A binder for this site on the target, a transcriptional regulator, had to cover a hydrophobic helical surface while accommodating the lysine and arginine side chains along its edge. A structure prediction model supplied all the structures and outcomes described here, so real binding may differ.

Target sequence: MLGEVCRQFRIANHIKLREIEGNPNIKTLSGFEMGVNLSSKHFMKYVRYALEHNLYNDLTMRIADGVSKGEVE

Starting minibinder, 87 residues: MSEEELILARVESKLKEAESAINAGDISRARGVAYLLVLAYLAIRKSKSPRAKKARRRIRKFLRKHLPDILEDLEEFVAELAAEEAQ

A model of the two together, with the target as the first chain:
């Protein structure tokens, strides 16, 4: 799911959950990564982080790969 | 081929894929493809080329019709970026 791709993006770049933008508690963001919460509002936090840290192409490639393999469905 | 042209070609391909998923009733797949459309939208958000303007319009139209929750979050994000750039 989208959350797992976002999790792999975060872990691969050595990013802690608390570094992803916003102040909802990190349990909600962890729930998004595990597929409990499917809100695109959480996805946009990873997009913001990627824009701010020159990781936009990395995030894009990971999402594209996941879509191609049916892992972001 | 420029980076923008590559992005625009991807938009055309992914809009077709997203419409196909909707027509098949596969909303989960349509949402997956829509995230790539969001990323492409943001990558070209400031381009003034007619082709980029058309692509952004087509993405918004698709999202408004089928995935309005995603469009709401995209438009909020774009508004936030614009406000930050105005400072």

At the start, binder helix 2 laid Y35, L36, V38 and L39 against hydrophobic target residues, including F43, M44, V47 and I63. Helix 4 added F77 and a row of acidic side chains paired with the target's K41 and R48.

R31G+E84I versus the starting design was predicted to be equivalent. Binder R31 had only grazed the target, and E84 had formed a salt bridge with target R48. Neither new residue kept a steady contact, suggesting that this bridge was dispensable. The starting sequence remained the working design.

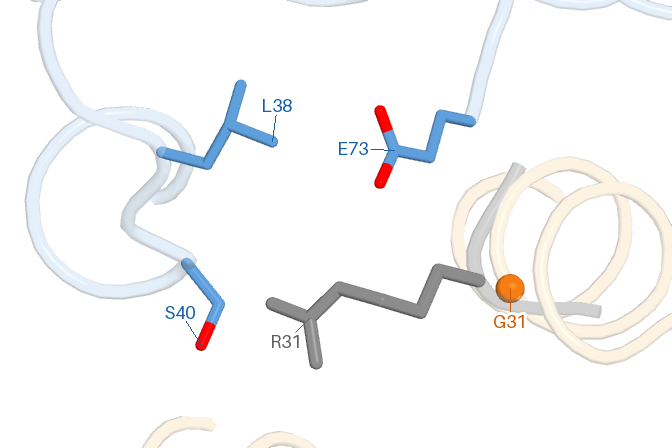
R31G is shown near target L38, S40 and E73, with the old side chain gray, the new residue orange and target residues blue. The close-ups each come from a single predicted structure, whose polar contacts are dashed; the description keeps to bonds found in a majority of the models.

Where S28G+L67F was made, predicted affinity climbed, and this became the working design. On helix 2, S28 had rested against target E73, whereas glycine only brushed V72 and E73. Binder loop position 67 had no steady target contact before or after. The contacts did not explain the gain, and neither replacement was tested alone.

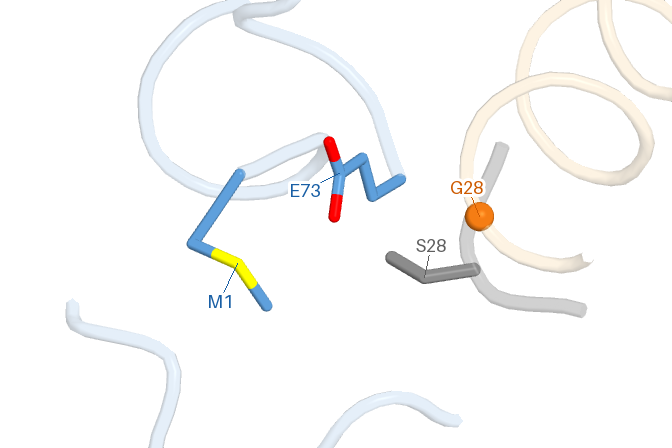
S28G is shown with target M1 and E73.

Against the target, D73H+F77W made for a far worse binder in the model. On helix 4, histidine kept the hydrogen bond to target S40 but lost the aspartate's salt bridge and backbone hydrogen bond to K41. Tryptophan lay against target S40 and M44, giving up V47, R48 and L51. Either the lost charge or the displaced ring could have been responsible.

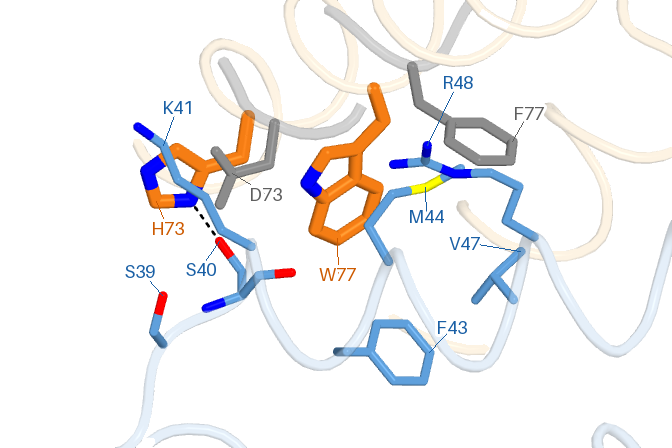
D73H+F77W is shown with target S40, K41, M44, V47 and R48.

The predicted effect of L36F on binding was neutral, and leucine stayed. It had reached from helix 2 to target I63, A64 and V67, while phenylalanine met only A64, so the larger ring apparently offered no better fit.

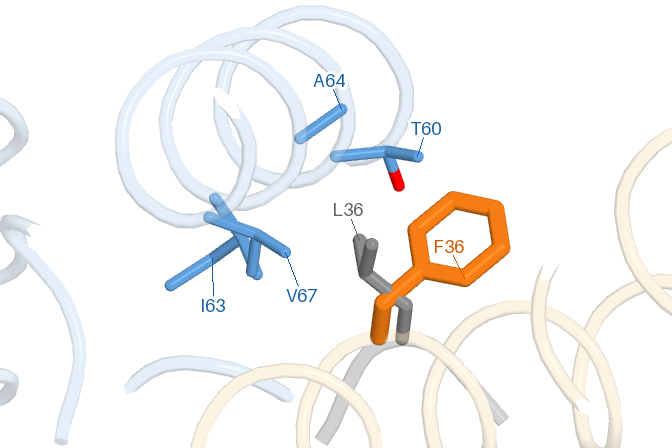
L36F is shown with target T60, I63, A64 and V67.

V38L kept computed affinity about the same and was not retained. Both side chains sat against target M44 from helix 2, and the extra carbon found no new partner.

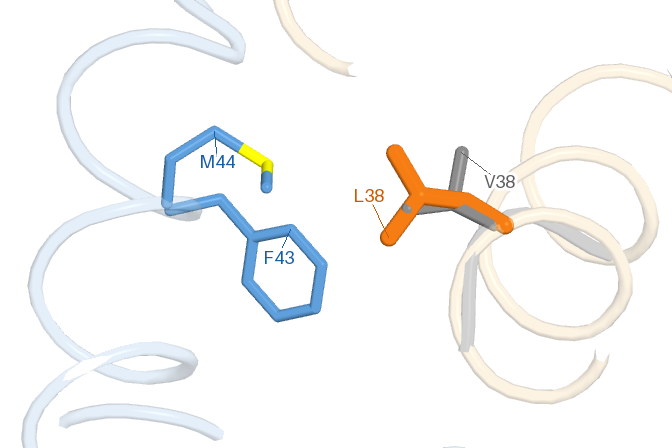
V38L is shown beside target F43 and M44.

Compared with the working design, L39A was predicted to bind more strongly, and it was carried forward. Leucine had touched target F43, V47, Y56, T60 and I63, of which alanine kept V47 and Y56. Elsewhere, some contacts lapsed, but binder I7, L36 and V38 gained target Y56, T60 and F43, respectively. A smaller side chain at this central position may have let helix 2 settle more comfortably.

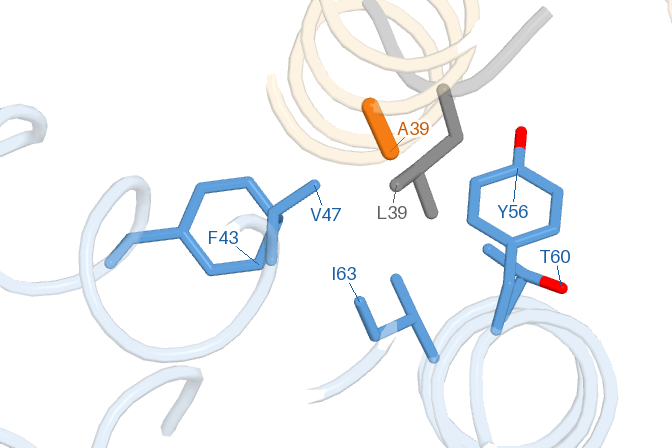
L39A is shown among target F43, V47, Y56, T60 and I63.

With R31Y+F77E, modelled affinity slipped. Binder R31 had by now formed a hydrogen bond to the backbone of target E73, and tyrosine made no lasting contact. E77 formed salt bridges with target K45 and R48, but these apparently could not make up for losing the aromatic ring, the arginine or both.

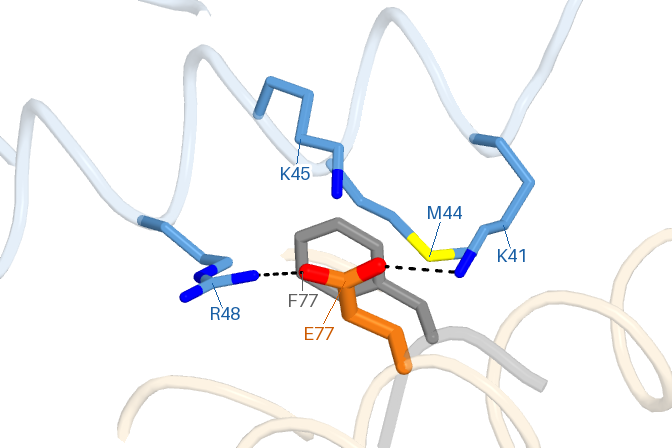
F77E is shown with target K41, M44, K45 and R48.

Y35L+A43P made for an essentially unchanged binder in the prediction and was set aside. On helix 2, leucine preserved the tyrosine's contacts with target L2 and F43, though not V72. Proline, like alanine, met target L51 and Y56. The surviving hydrophobic contacts may explain the tolerance, despite proline's tendency to disturb helices.

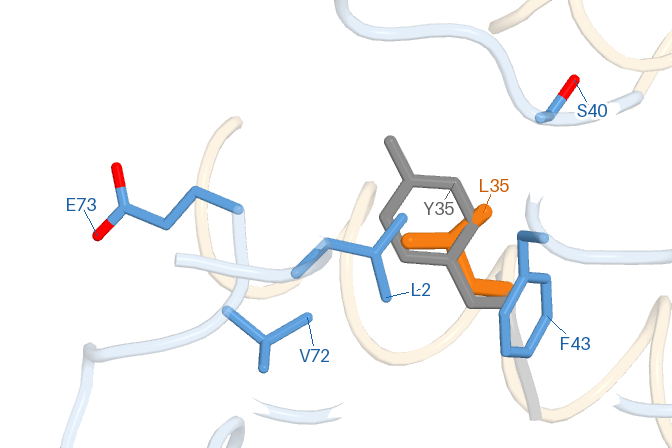
Y35L is shown with target L2, F43 and V72.

The computed effect of R29H+E80K was favorable, and the pair joined the working design. Position 29 on helix 2 only skimmed the target near V67 with either side chain, while K80 on helix 4 gave up the glutamate's salt bridge to target K41. These contacts left the improvement unexplained, and neither replacement could be credited separately.

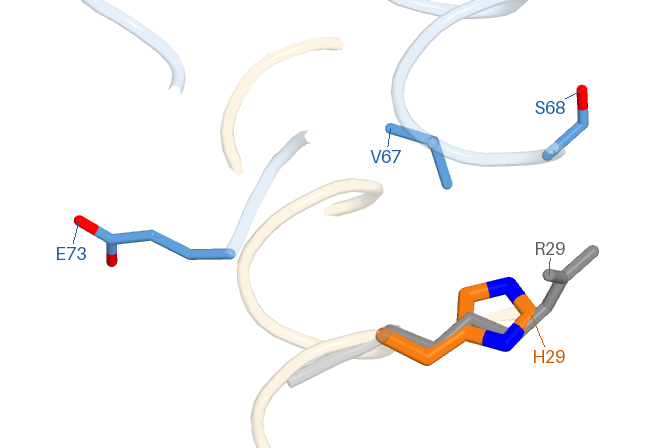
R29H is shown near target V67, S68 and E73.

R31E+D73G lowered expected affinity. Binder E31 lost the arginine's contact with target E73, whose negative charge may have repelled it. G73 lost the aspartate's hydrogen bond to target S40 and its packing against K41, and glycine may also have loosened helix 4. The two effects could not be separated.

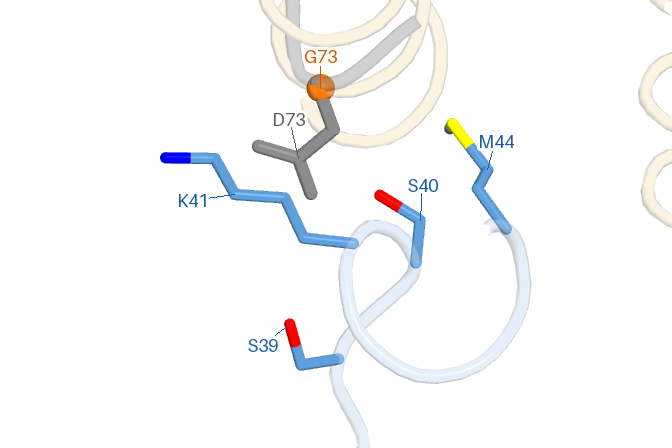
D73G is shown with target S39, S40, K41 and M44.

R31Y+A40N came out weaker than the working design in the model. On helix 2, N40 kept the backbone hydrogen bond to target Y56 and added one from its side chain, but neighboring A39 lost its packing there. Y31 again failed to hold target E73. The added hydrogen bond evidently did not outweigh the pair's costs.

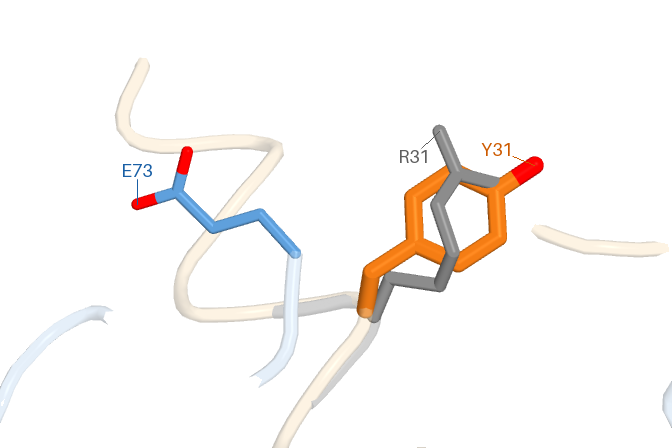
R31Y is shown beside target E73.

Where G28Y+L42W was made, predicted affinity fell steeply. Binder Y28, like glycine, scarcely reached target V72 and E73. Farther along helix 2, L42 had covered target M44 and V47, whereas tryptophan shifted to V47 and L51. Crowding by the large indole was a plausible cause, although the tyrosine could not be excluded.

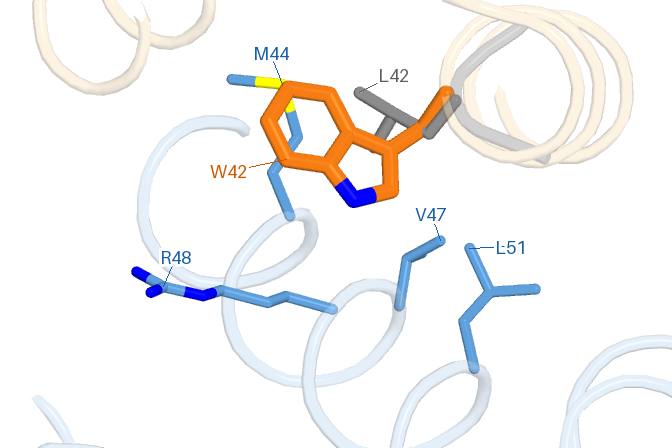
L42W is shown with target M44, V47, R48 and L51.

L81Y made for a binder of similar predicted strength and was not adopted. On helix 4, tyrosine kept the contact with target R48 and added a hydrogen bond to E52, while binder E84 regained its salt bridge to R48. Such polar contacts may have earned little because water competes for the same groups.

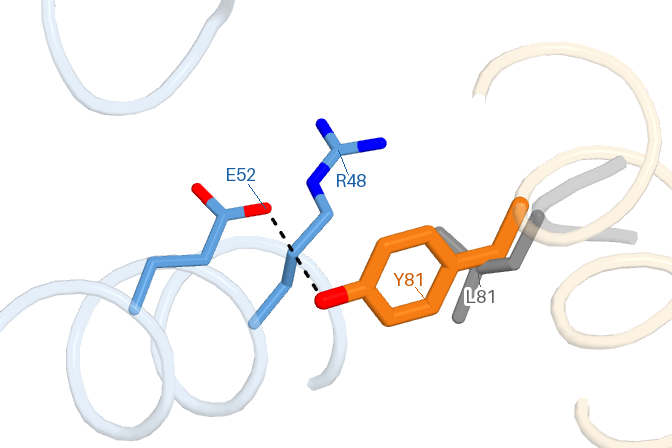
L81Y is shown with target R48 and E52.

The modelled effect of G28Q+A43T was detrimental. Glutamine formed hydrogen bonds to the backbone of target G70 and V72, while threonine kept target L51 but lost Y56. Tying down the target's tail may have carried a cost, or the polar, branched threonine may have suited the hydrophobic patch poorly.

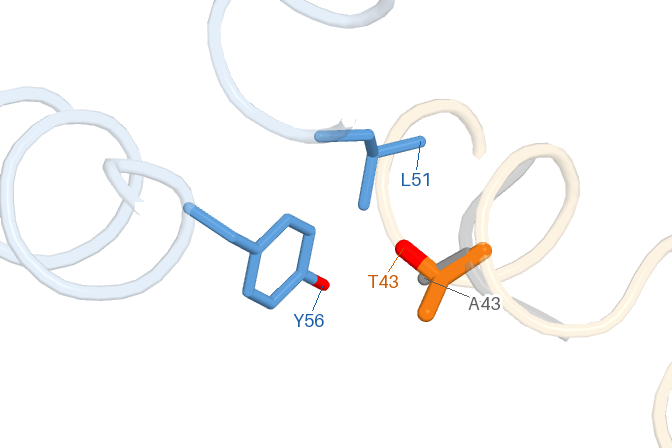
A43T is shown with target L51 and Y56.

V33L left predicted affinity essentially unchanged, so valine stayed. The longer side chain on helix 2 turned a glancing contact with target V67 into steady packing, but binder A39 lost target Y56, perhaps cancelling any benefit.

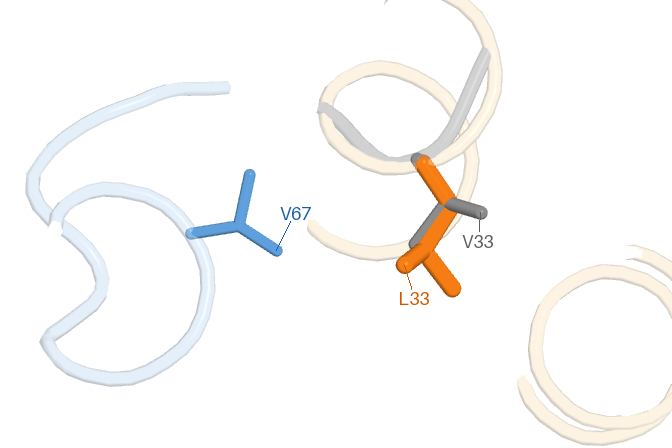
V33L is shown beside target V67.

A43H versus the working design was computed to be equivalent and was not kept. Histidine lay against target L51 and Y56 just as alanine had, suggesting that this position had room for a ring but no need of one.

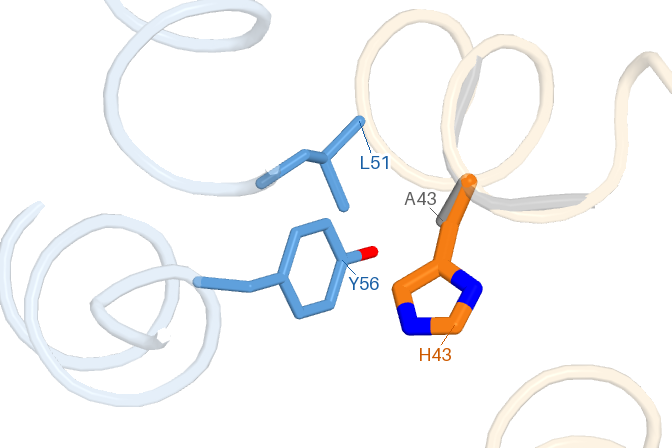
A43H is shown with target L51 and Y56.

The best design overall carried S28G+R29H+L39A+L67F+E80K. It was predicted to bind far better than the start, with a confidently modelled interface.

Final sequence: MSEEELILARVESKLKEAESAINAGDIGHARGVAYLLVAAYLAIRKSKSPRAKKARRRIRKFLRKHFPDILEDLEEFVAKLAAEEAQ

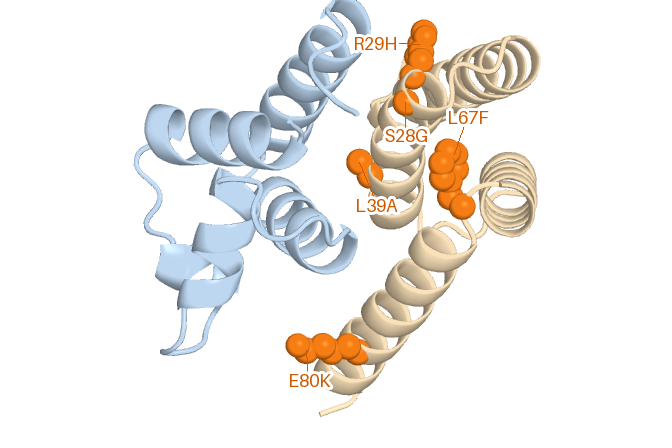
The whole final complex is shown with the target pale blue, the binder pale orange and the side chains that differ from the start as orange spheres.

The predictions favored a binder whose helix 2 presented a hydrophobic face of moderate bulk. Binder Y35 covered target L2 and F43, binder L36 met target T60, I63 and A64, and binder V38 and L42 shared target M44. The clearest preference was for alanine over leucine at 39, the only gain traced to a single replacement. Target Y56 was held by binder I7, A39 and A43 and by a backbone hydrogen bond from A40. On helix 4, the favored designs kept D73 against target S40 and K41, with hydrophobic L74, F77 and L81 along target M44, K45 and R48.

The things to avoid were less certain, because every predicted loss came from paired replacements. Those designs included tryptophan at binder position 42 or 77, glutamate at 77, loss of D73, larger residues in place of G28, or loss of R31 once it had engaged target E73. Added hydrogen bonds and salt bridges were no reliable route to better predicted binding, which appeared to depend more on how well the hydrophobic face fitted.